Biochemist: One stretch of this target's surface has an arginine directly beside a phenylalanine, so a positive charge and a flat aromatic ring sit within reach of the same binder. The target is a glutathione S-transferase domain protein from Actinomycetes, and the binder is a 91-residue minibinder.
Target sequence: MIFHLAFVADWDAAQAPGEYTVSTRGASLADVGFIHCSTAEQWRGVRERFYADVLAADLVLLSIDPTGLDVRHEPPAPGAEELFPHLYGPLPVSAVTGTAPVE
Starting binder sequence: GRLLTREEAKEFIEKVMEKIMERAKVKDILMAGRKKNLNAAMIYNLESGGIINFLIKFTKEGDKFSPSLKIDEDDPYYEFIKSVFEEVLNE

Here is the predicted structure of the unmutated complex.
């Protein structure tokens, strides 16, 4: 199970096409090449460190089943020790097993 | 527009990252640098609490690459990042 902090508007927009294609902080999958995700242990830190300026009501936490998806655990920058799951490809809405509000 | 080889594009990204680390008080990094033959997304958390968020895109032109900067003009760090990008481009 991996997790993704999505803007509510981006998650709503993904429903009709059936695919979610935003990486993080508005950067698109097409431009970045992967969707930045988190482990269960990481997503709260990402919220606190990189989304502190965003109202909780504007975020939703996606729980993702990675089965069959191209997920690679990679550092955020060269030489960094913390590894994040990066999804190389669109996120099918059907791979999202749950959503939760964010504090 | 300057055209870059693949290795020059990697060096371009590294130089931009160096200048940001030298000139901004970076607290934390969510994303920085080039992943394989991909564009480079740069998302930094600063000690001030500010967020730097920009993209360097590479457009392939034959066997070489043309860099461009993607950042919101309303971004509080727009002028800083544009200055860094242009400085590296002209080195």
């Amino acid at each position: 199970m991996i997790f993704h902090l999505a803007f509510v508007a981006d998650w709503d927009a993904a429903q009709a096409p059936g695919e979610y294609t935003v990486s993080t902080r508005g950067a698109s999958l097409a431009d970045v090449g992967f969707i930045h995700c988190s482990t269960a242990e990481q997503w709260r830190g990402v919220r606190e460190r990189f989304y502190a300026d965003v109202l909780a009501a504007d975020l939703v936490l996606l729980s993702i089943d990675p089965t069959g998806l191209d997920v690679r655990h990679e550092p955020p920058a060269p030489g960094a020790e913390e590894l994040f799951p990066h999804l190389y490809g669109p996120l099918p809405v059907s791979a999202v097993t749950g959503t939760a509000p964010v504090e | 527009g300057r055209l870059l080889t693949r290795e020059e594009a990697k060096e371009f990204i590294e130089k931009v990252m160096e200048k940001i680390m030298e000139r901004a008080k970076v607290k934390d990094i969510l994303m920085a640098g080039r992943k394989k033959n991909l564009n480079a997304a740069m998302i930094y958390n600063l000690e001030s609490g500010g967020i730097i968020n920009f993209l360097i895109k590479f457009t392939k032109e034959g066997d070489k690459f043309s860099p461009s900067l993607k950042i919101d003009e309303d971004d509080p760090y727009y002028e800083f990042i544009k200055s860094v990008f242009e400085e590296v481009l002209n080195e």
That pair is Arg49 and Phe50. What faces them at the start?

Structural biologist: Binder Asp28, on the first strand, forms a salt bridge with target Arg49 and touches Phe50. Nearby, binder Asn45 hydrogen-bonds to the backbone of Arg49, and binder Leu30 lies against target His36 and Phe50. At the other side of the site, binder Lys57 pairs with target Asp31. All of this is modelled: the structures and the binding effects alike are computed, and none has been measured.

Biochemist: Take Ala32→Glu/Leu38→Ala first. Position 32 is on the first strand and 38 is in the loop after it.

Structural biologist: Predicted affinity stays level, so the parent sequence is unchanged. Glu32 keeps Ala32's backbone pairing with target Pro76 and adds contact with Ala77, while Ala38 touches Val32, which Leu38 did not steadily reach. Lys35 gains a salt bridge with target Glu74, but Lys57 loses its own with Asp31. One charge pair gained for one lost may explain the balance.

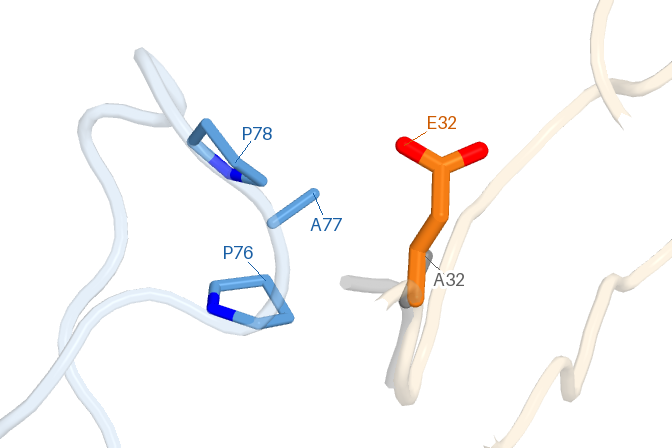
Ala32→Glu on the binder, with the old side chain gray, the new one orange, and target Pro76, Ala77 and Pro78 blue. Throughout, dashed lines are the polar contacts of just the one model drawn; the text goes by what most predictions agree on, which may be fewer bonds.

Biochemist: And Ala32→Met, by itself?

Structural biologist: This variant outperforms the parent sequence in silico and replaces it. The binder shifts in its modelled pose, and Met32 reaches target Thr24, Phe34 and His36. The backbone pairing with Pro76 passes to binder Gly33. Leu30 gives up Thr24 and His36, while Ile43 gains Phe50. The likely reason for the gain is size: a long, nonpolar side chain covers surface that alanine is too short to reach.

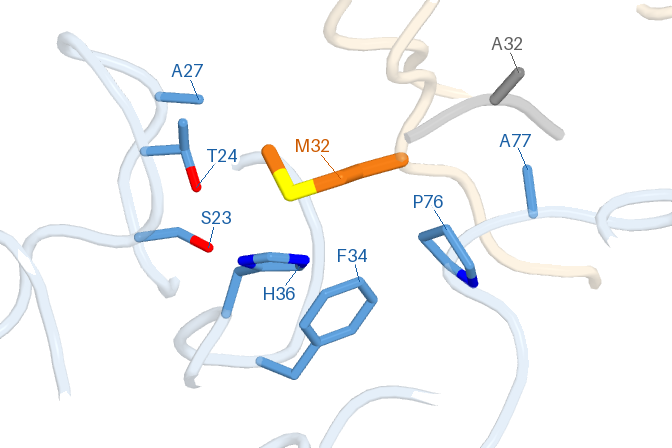
Ala32→Met on the binder, with target Ser23, Thr24, Ala27, Phe34, His36, Pro76 and Ala77.

Biochemist: Now the residue facing Arg49 and Phe50: Asp28→Tyr.

Structural biologist: The substitution is predicted to be harmless, with no clear gain, and is not carried forward. Asp28 holds Arg49 through charge; Tyr28 gives up that salt bridge but lies against both Arg49 and Phe50. Aromatic contact probably makes up for the lost charge pair.

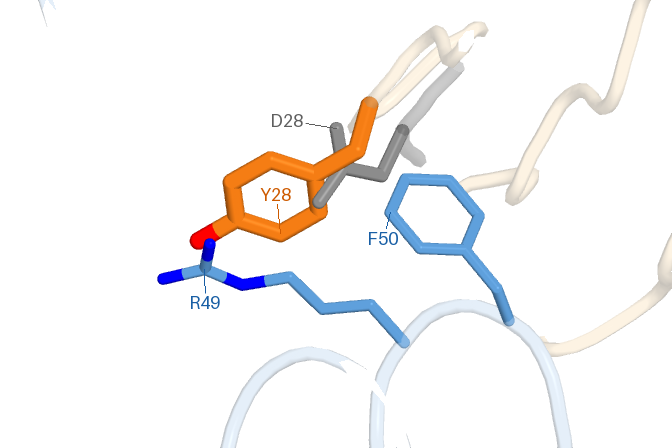
Asp28→Tyr on the binder, with target Arg49 and Phe50.

Biochemist: Asn45 sits on the second strand, near the same arginine. What does Asn45→Glu do?

Structural biologist: Predicted binding is much weaker, and the parent sequence stands. Asn45 hydrogen-bonds to Arg49's backbone. Glu45 loses that bond, though it forms a salt bridge with Arg49 and touches Phe50. Elsewhere, Met32 lets go of Thr24 and Gly33 loses its pairing with Pro76. The new charge pair apparently doesn't repay what the neutral side chain was providing.

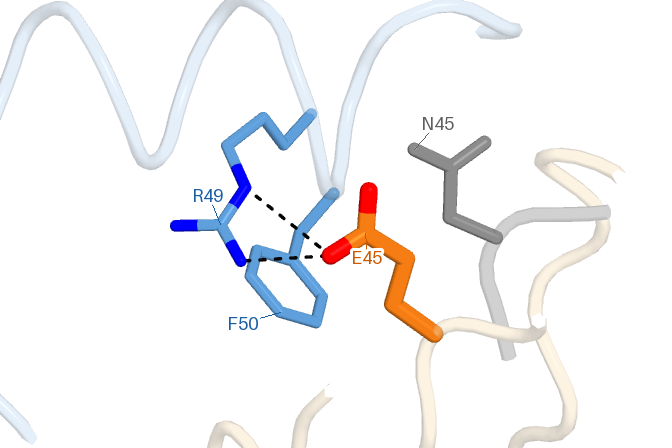
Asn45→Glu on the binder, with target Arg49 and Phe50.

Biochemist: Next, Ala41→Asn/Lys70→Arg, on the second and fourth strands.

Structural biologist: The pair underperforms the parent sequence in silico and is dropped. Position 41 makes only slight contact with target Ala27 and Val32, before and after. Lys70 has a salt bridge with target Asp31, whereas Arg70 hardly meets it, even though the positive charge is kept. Losing that charge pair may matter, but the two changes are not separated.

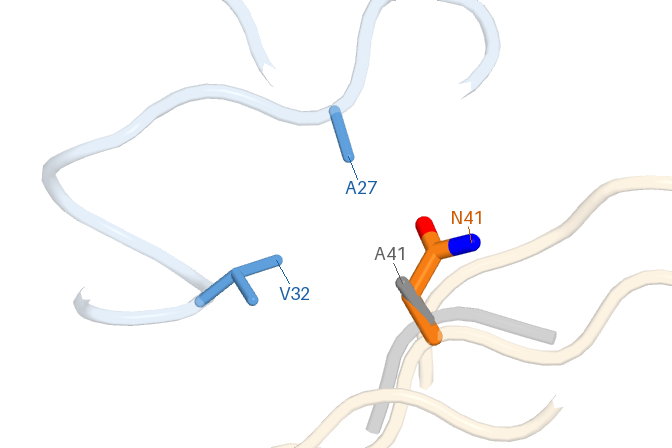
Ala41→Asn on the binder, with target Ala27 and Val32.

Biochemist: What about Asn39→Ser, in the loop facing Asp31?

Structural biologist: A large predicted loss, so asparagine stays. Ser39 still hydrogen-bonds to the backbone of target Asp31 and even rests against it, and Leu30 regains His36. The one recorded loss is Gly33's backbone pairing with Pro76. These contacts don't really account for so big a drop.

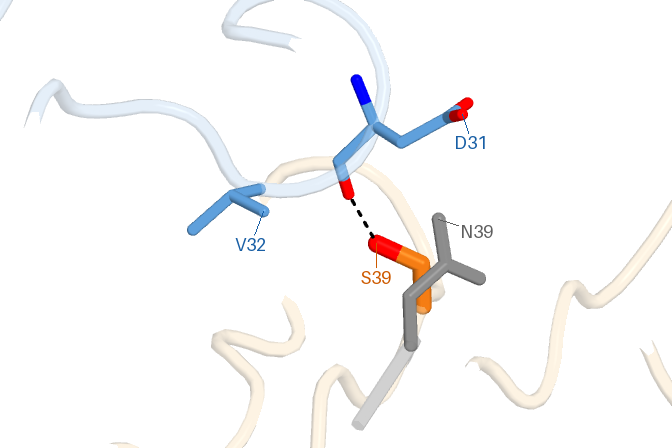
Asn39→Ser on the binder, with target Asp31 and Val32.

Biochemist: Then Met17→Lys/Asp28→Tyr, which puts tyrosine at 28 together with a change on the first helix.

Structural biologist: Predicted affinity rises, and both substitutions enter the parent sequence. Tyr28 again trades the salt bridge with Arg49 for contact with Arg49 and Phe50. Position 17 has no steady target contact in either form, and Ile51 loses its touch on Phe50. Since Asp28→Tyr alone made no clear difference, the gain belongs to the pair, and the contacts don't show what lysine 17 adds.

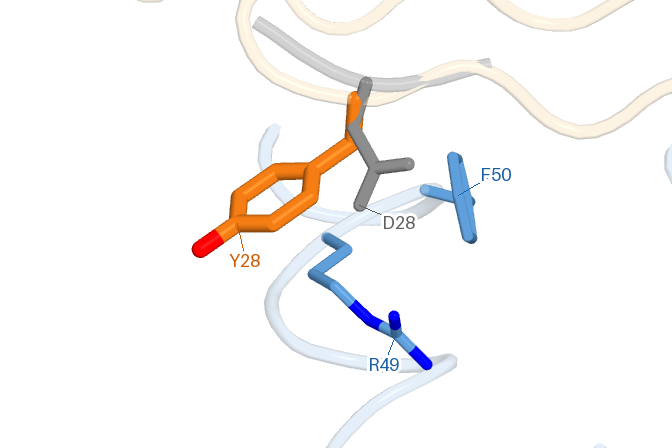
Asp28→Tyr on the binder, with target Arg49 and Phe50.

Biochemist: Two lysines change next: Lys35→Tyr/Lys57→Phe.

Structural biologist: Predicted binding is far weaker, and neither change is kept. In the parent sequence, Lys35 bridges to target Glu74, hydrogen-bonds to the backbone of Pro75 and touches Phe34, while Lys57 pairs with Asp31. The model gives no trustworthy placement for the variant, so its new contacts can't be read. Both replacements do remove a positive charge that faces an acid, which is a plausible part of the problem.

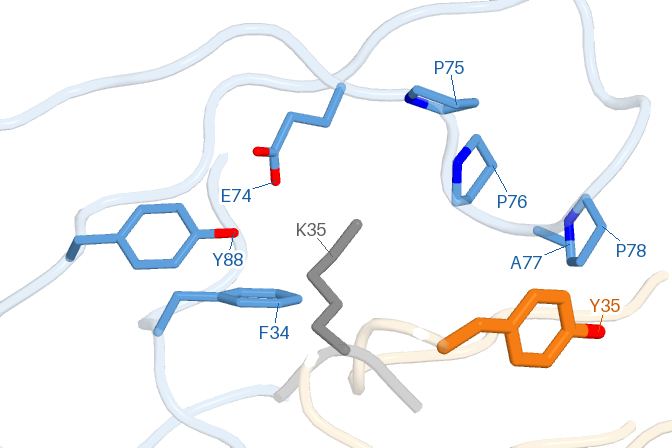
Lys35→Tyr on the binder, with target Phe34, Glu74, Pro75, Pro76, Ala77, Pro78 and Tyr88.

Biochemist: Back on the first strand, consider Tyr28→Lys/Met31→Ile.

Structural biologist: The pair is predicted to be very harmful, and the parent sequence keeps Tyr28 and Met31. Lys28 still touches Arg49 and Phe50, but it sets one positive charge near another. Ile31 only grazes Pro76 and Ala77, where Met31 has firm contact with Ala77. Gly33's pairing with Pro76 also goes. Charge repulsion is a reasonable suspect, though the result can't be divided between the two positions.

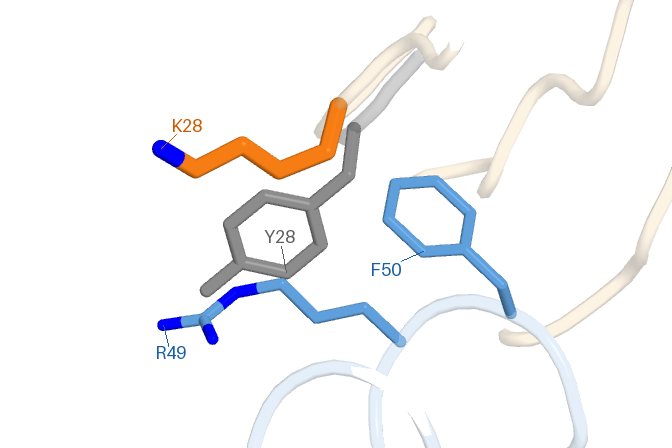
Tyr28→Lys on the binder, with target Arg49 and Phe50.

Biochemist: On the third strand, Ile51→Leu/Asn53→Gln makes two conservative changes.

Structural biologist: It fares far worse than the parent sequence in the predictions and is set aside. Leu51 moves from target Asp53 to Arg25 and Phe50. Gln53 keeps Asn53's hydrogen bond to the backbone of Arg25 and adds another to Arg25 itself. On paper the contacts look at least as good, so they don't explain the loss.

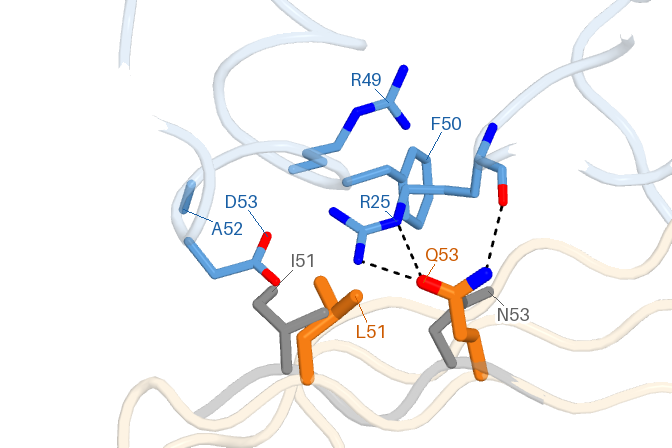
Ile51→Leu/Asn53→Gln on the binder, with target Arg25, Arg49, Phe50, Ala52 and Asp53.

Biochemist: The same strand again: Asn53→Val/Lys57→Glu.

Structural biologist: Another large predicted loss, and the parent sequence is unchanged. Val53 still touches Arg25 but can't hydrogen-bond to its backbone through a nonpolar side chain. Glu57 puts a negative charge close to target Asp31, where Lys57 had a salt bridge. The pose shifts too, and Gly33 and Asn37 lose their bonds to the backbones of Pro76 and Asp31. Like charges at Asp31 probably hurt, but the share of each substitution is unknown.

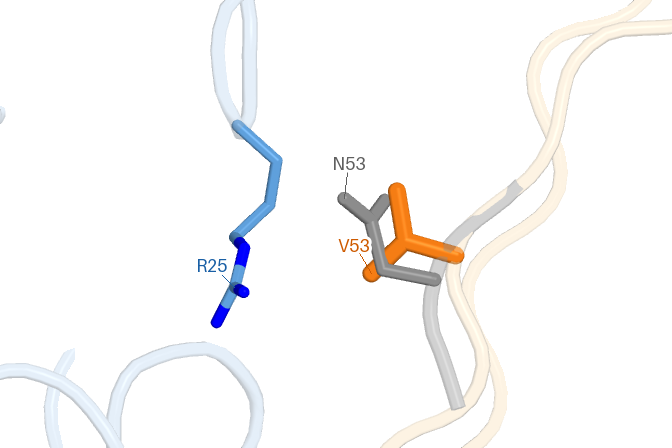
Asn53→Val on the binder, with target Arg25.

Biochemist: Now the loop beside Pro76: Gly33→Asn/Lys35→Arg.

Structural biologist: Predicted binding is stronger, and this variant becomes the parent sequence. Asn33 keeps glycine's backbone pairing with Pro76. Arg35 gives up Lys35's bonds to Glu74 and Pro75 and sits against Tyr88, with target Arg72 uncomfortably near. The unchanged binder Arg34 now makes the salt bridge with Glu74, and Met32 gains Val32. Keeping a positive partner for Glu74 may be what lets the loop rearrange safely; the two changes aren't tested apart.

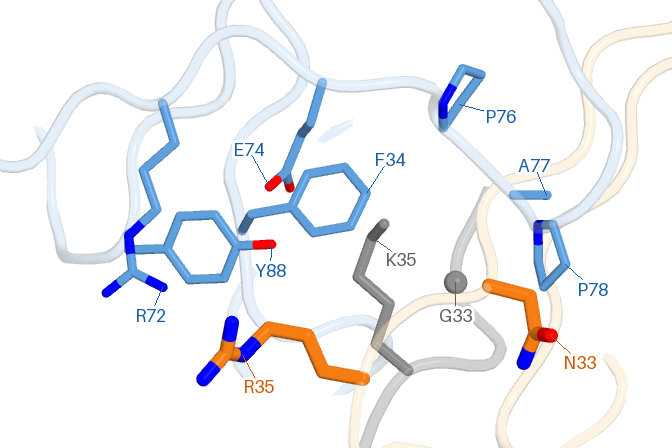
Gly33→Asn/Lys35→Arg on the binder, with target Phe34, Arg72, Glu74, Pro76, Ala77, Pro78 and Tyr88.

Biochemist: What follows from Leu30→Met/Asn45→Trp?

Structural biologist: Predicted affinity falls sharply, so Leu30 and Asn45 remain. Leu30 fills a spot against His36, Phe50 and Pro76, and Asn45 holds Arg49's backbone. No reliable pose emerges for the variant, so its contacts are unknown. Tryptophan is far bulkier than asparagine and may simply not fit, but that is a guess about one half of a pair.

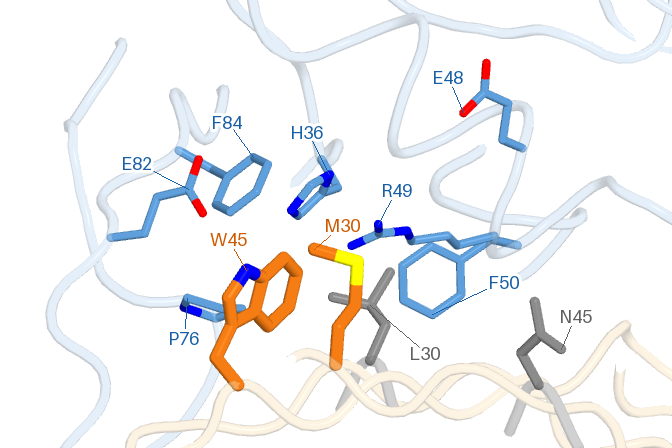
Leu30→Met/Asn45→Trp on the binder, with target His36, Glu48, Arg49, Phe50, Pro76, Glu82 and Phe84.

Biochemist: And Leu30→Arg/Lys57→Ile?

Structural biologist: The model predicts much weaker binding, and the parent sequence holds. Arg30 hydrogen-bonds to His36 and still touches Phe50, but leaves Pro76. Ile57 has no steady contact, so the salt bridge with Asp31 is gone. Binder Arg34 also loses Glu74. With two charge pairs missing, a loss is unsurprising, though neither substitution can be blamed alone.

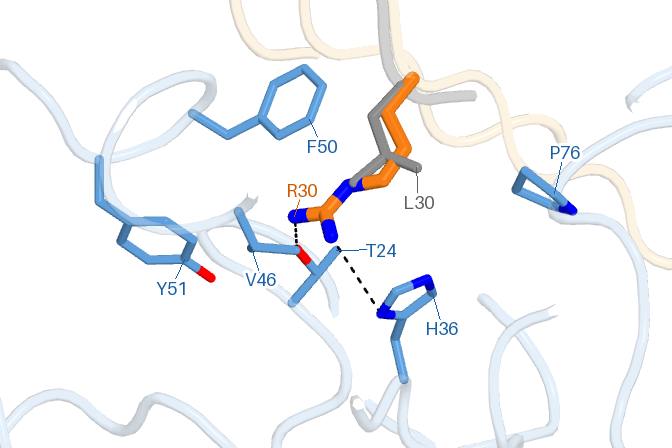
Leu30→Arg on the binder, with target Thr24, His36, Val46, Phe50, Tyr51 and Pro76.

Biochemist: Its neighbor on the strand, then: Ile29→Leu.

Structural biologist: No real change in predicted affinity, and isoleucine stays. Either side chain only brushes Phe50. They are equal in size and both nonpolar, so a neutral result makes sense.

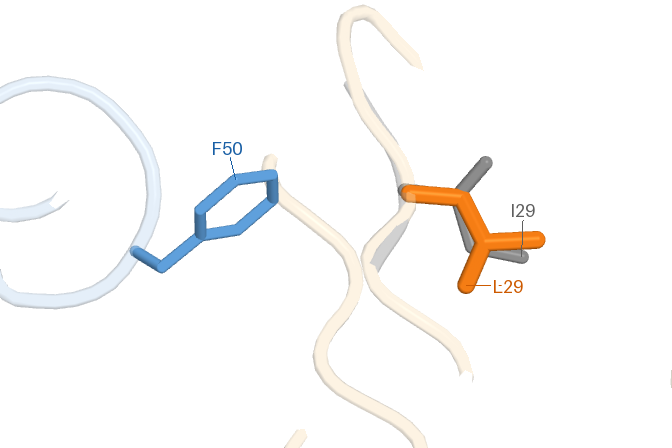
Ile29→Leu on the binder, with target Phe50.

Biochemist: Leu30→Ala/Ile43→Lys alters two residues that both touch Phe50.

Structural biologist: This variant does far worse in silico and is not adopted. In the parent sequence, Leu30 covers His36, Phe50 and Pro76, and Ile43 lies on Arg25 and Phe50. The variant's own placement is too uncertain to interpret. The pair does strip nonpolar bulk from around Phe50 and adds a positive charge near Arg25, either of which could be costly.

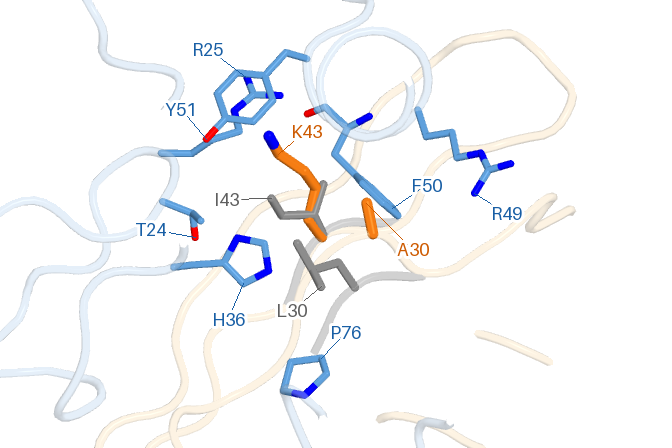
Leu30→Ala/Ile43→Lys laid onto the earlier design's pose, with target Thr24, Arg25, His36, Arg49, Phe50, Tyr51 and Pro76.

Biochemist: Position 45 once more, with Asn45→Gln.

Structural biologist: It is predicted to be harmless, and asparagine is retained. Gln45 keeps the hydrogen bond to Arg49's backbone and adds one to Glu48's, while Ile51 regains Phe50. Both side chains are neutral amides, which probably explains why they are interchangeable here.

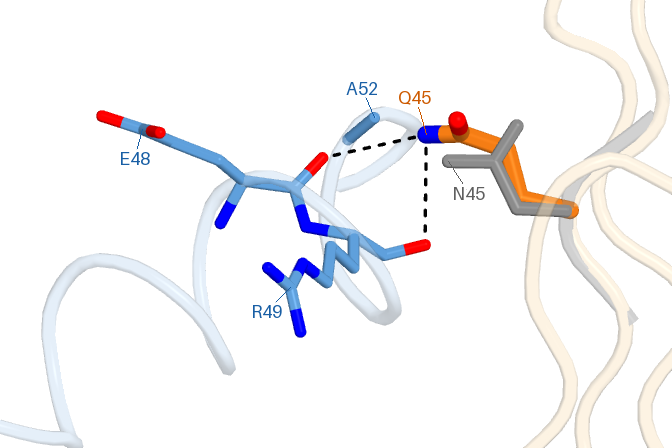
Asn45→Gln on the binder, with target Glu48, Arg49 and Ala52.

Biochemist: And Tyr28→Asp/Asn45→Arg?

Structural biologist: A heavy predicted loss, leaving the parent sequence as it is. Asp28 recovers the salt bridge with Arg49, and Arg45 hydrogen-bonds to the backbones of Glu48 and Arg49. Yet Met32 loses Val32 and Arg34 loses Pro76. Another positive charge beside Arg49 may be unwelcome, but the pair leaves that unproven.

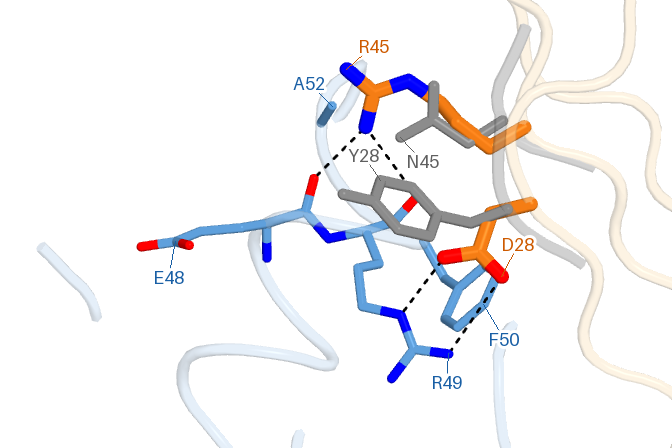
Tyr28→Asp/Asn45→Arg on the binder, with target Glu48, Arg49, Phe50 and Ala52.

Biochemist: Which sequence leads overall?

Structural biologist: The parent sequence as it now stands, carrying Met17→Lys, Asp28→Tyr, Ala32→Met, Gly33→Asn and Lys35→Arg. It is predicted to bind far better than the start, with a confidently modelled interface.
Final binder sequence: GRLLTREEAKEFIEKVKEKIMERAKVKYILMMNRRKNLNAAMIYNLESGGIINFLIKFTKEGDKFSPSLKIDEDDPYYEFIKSVFEEVLNE

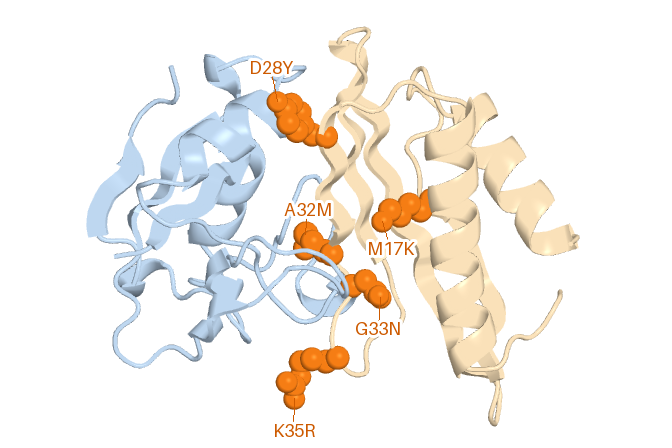
The whole final complex, with the target pale blue, the binder pale orange, and side chains that differ from the start shown as orange spheres.

Biochemist: So what does this target want from a binder?

Structural biologist: The predictions favor a nonpolar core on the first strand. Methionine at 32 beats alanine on its own, covering Thr24, Val32, Phe34 and His36. Leucine at 30 suits His36, Phe50 and Pro76; methionine, arginine and alanine there all appear in losing pairs. Position 29 tolerates leucine or isoleucine.

Around Arg49, position 45 favors a neutral amide: asparagine and glutamine score alike, and glutamate alone is harmful. At 28, aspartate and tyrosine are comparable alone, while lysine appears only in a losing pair. Asparagine is favored at 39, near Asp31, and at 53, over Arg25, though the evidence at 53 comes only from pairs.

For charge, the predictions favor lysine at 57 facing Asp31 and an arginine at 34 facing Glu74. The support for Lys57 is indirect, since every replacement there came with another change, and one variant lost its salt bridge without a penalty. What to avoid, on this evidence, is acid near Asp31, extra positive charge near Arg25 or Arg49, and trading a well-placed neutral hydrogen bond for a salt bridge. Good-looking contacts aren't enough either, as the changes at 39 and at 51 with 53 show. Whether any of these designs binds in reality is still unknown.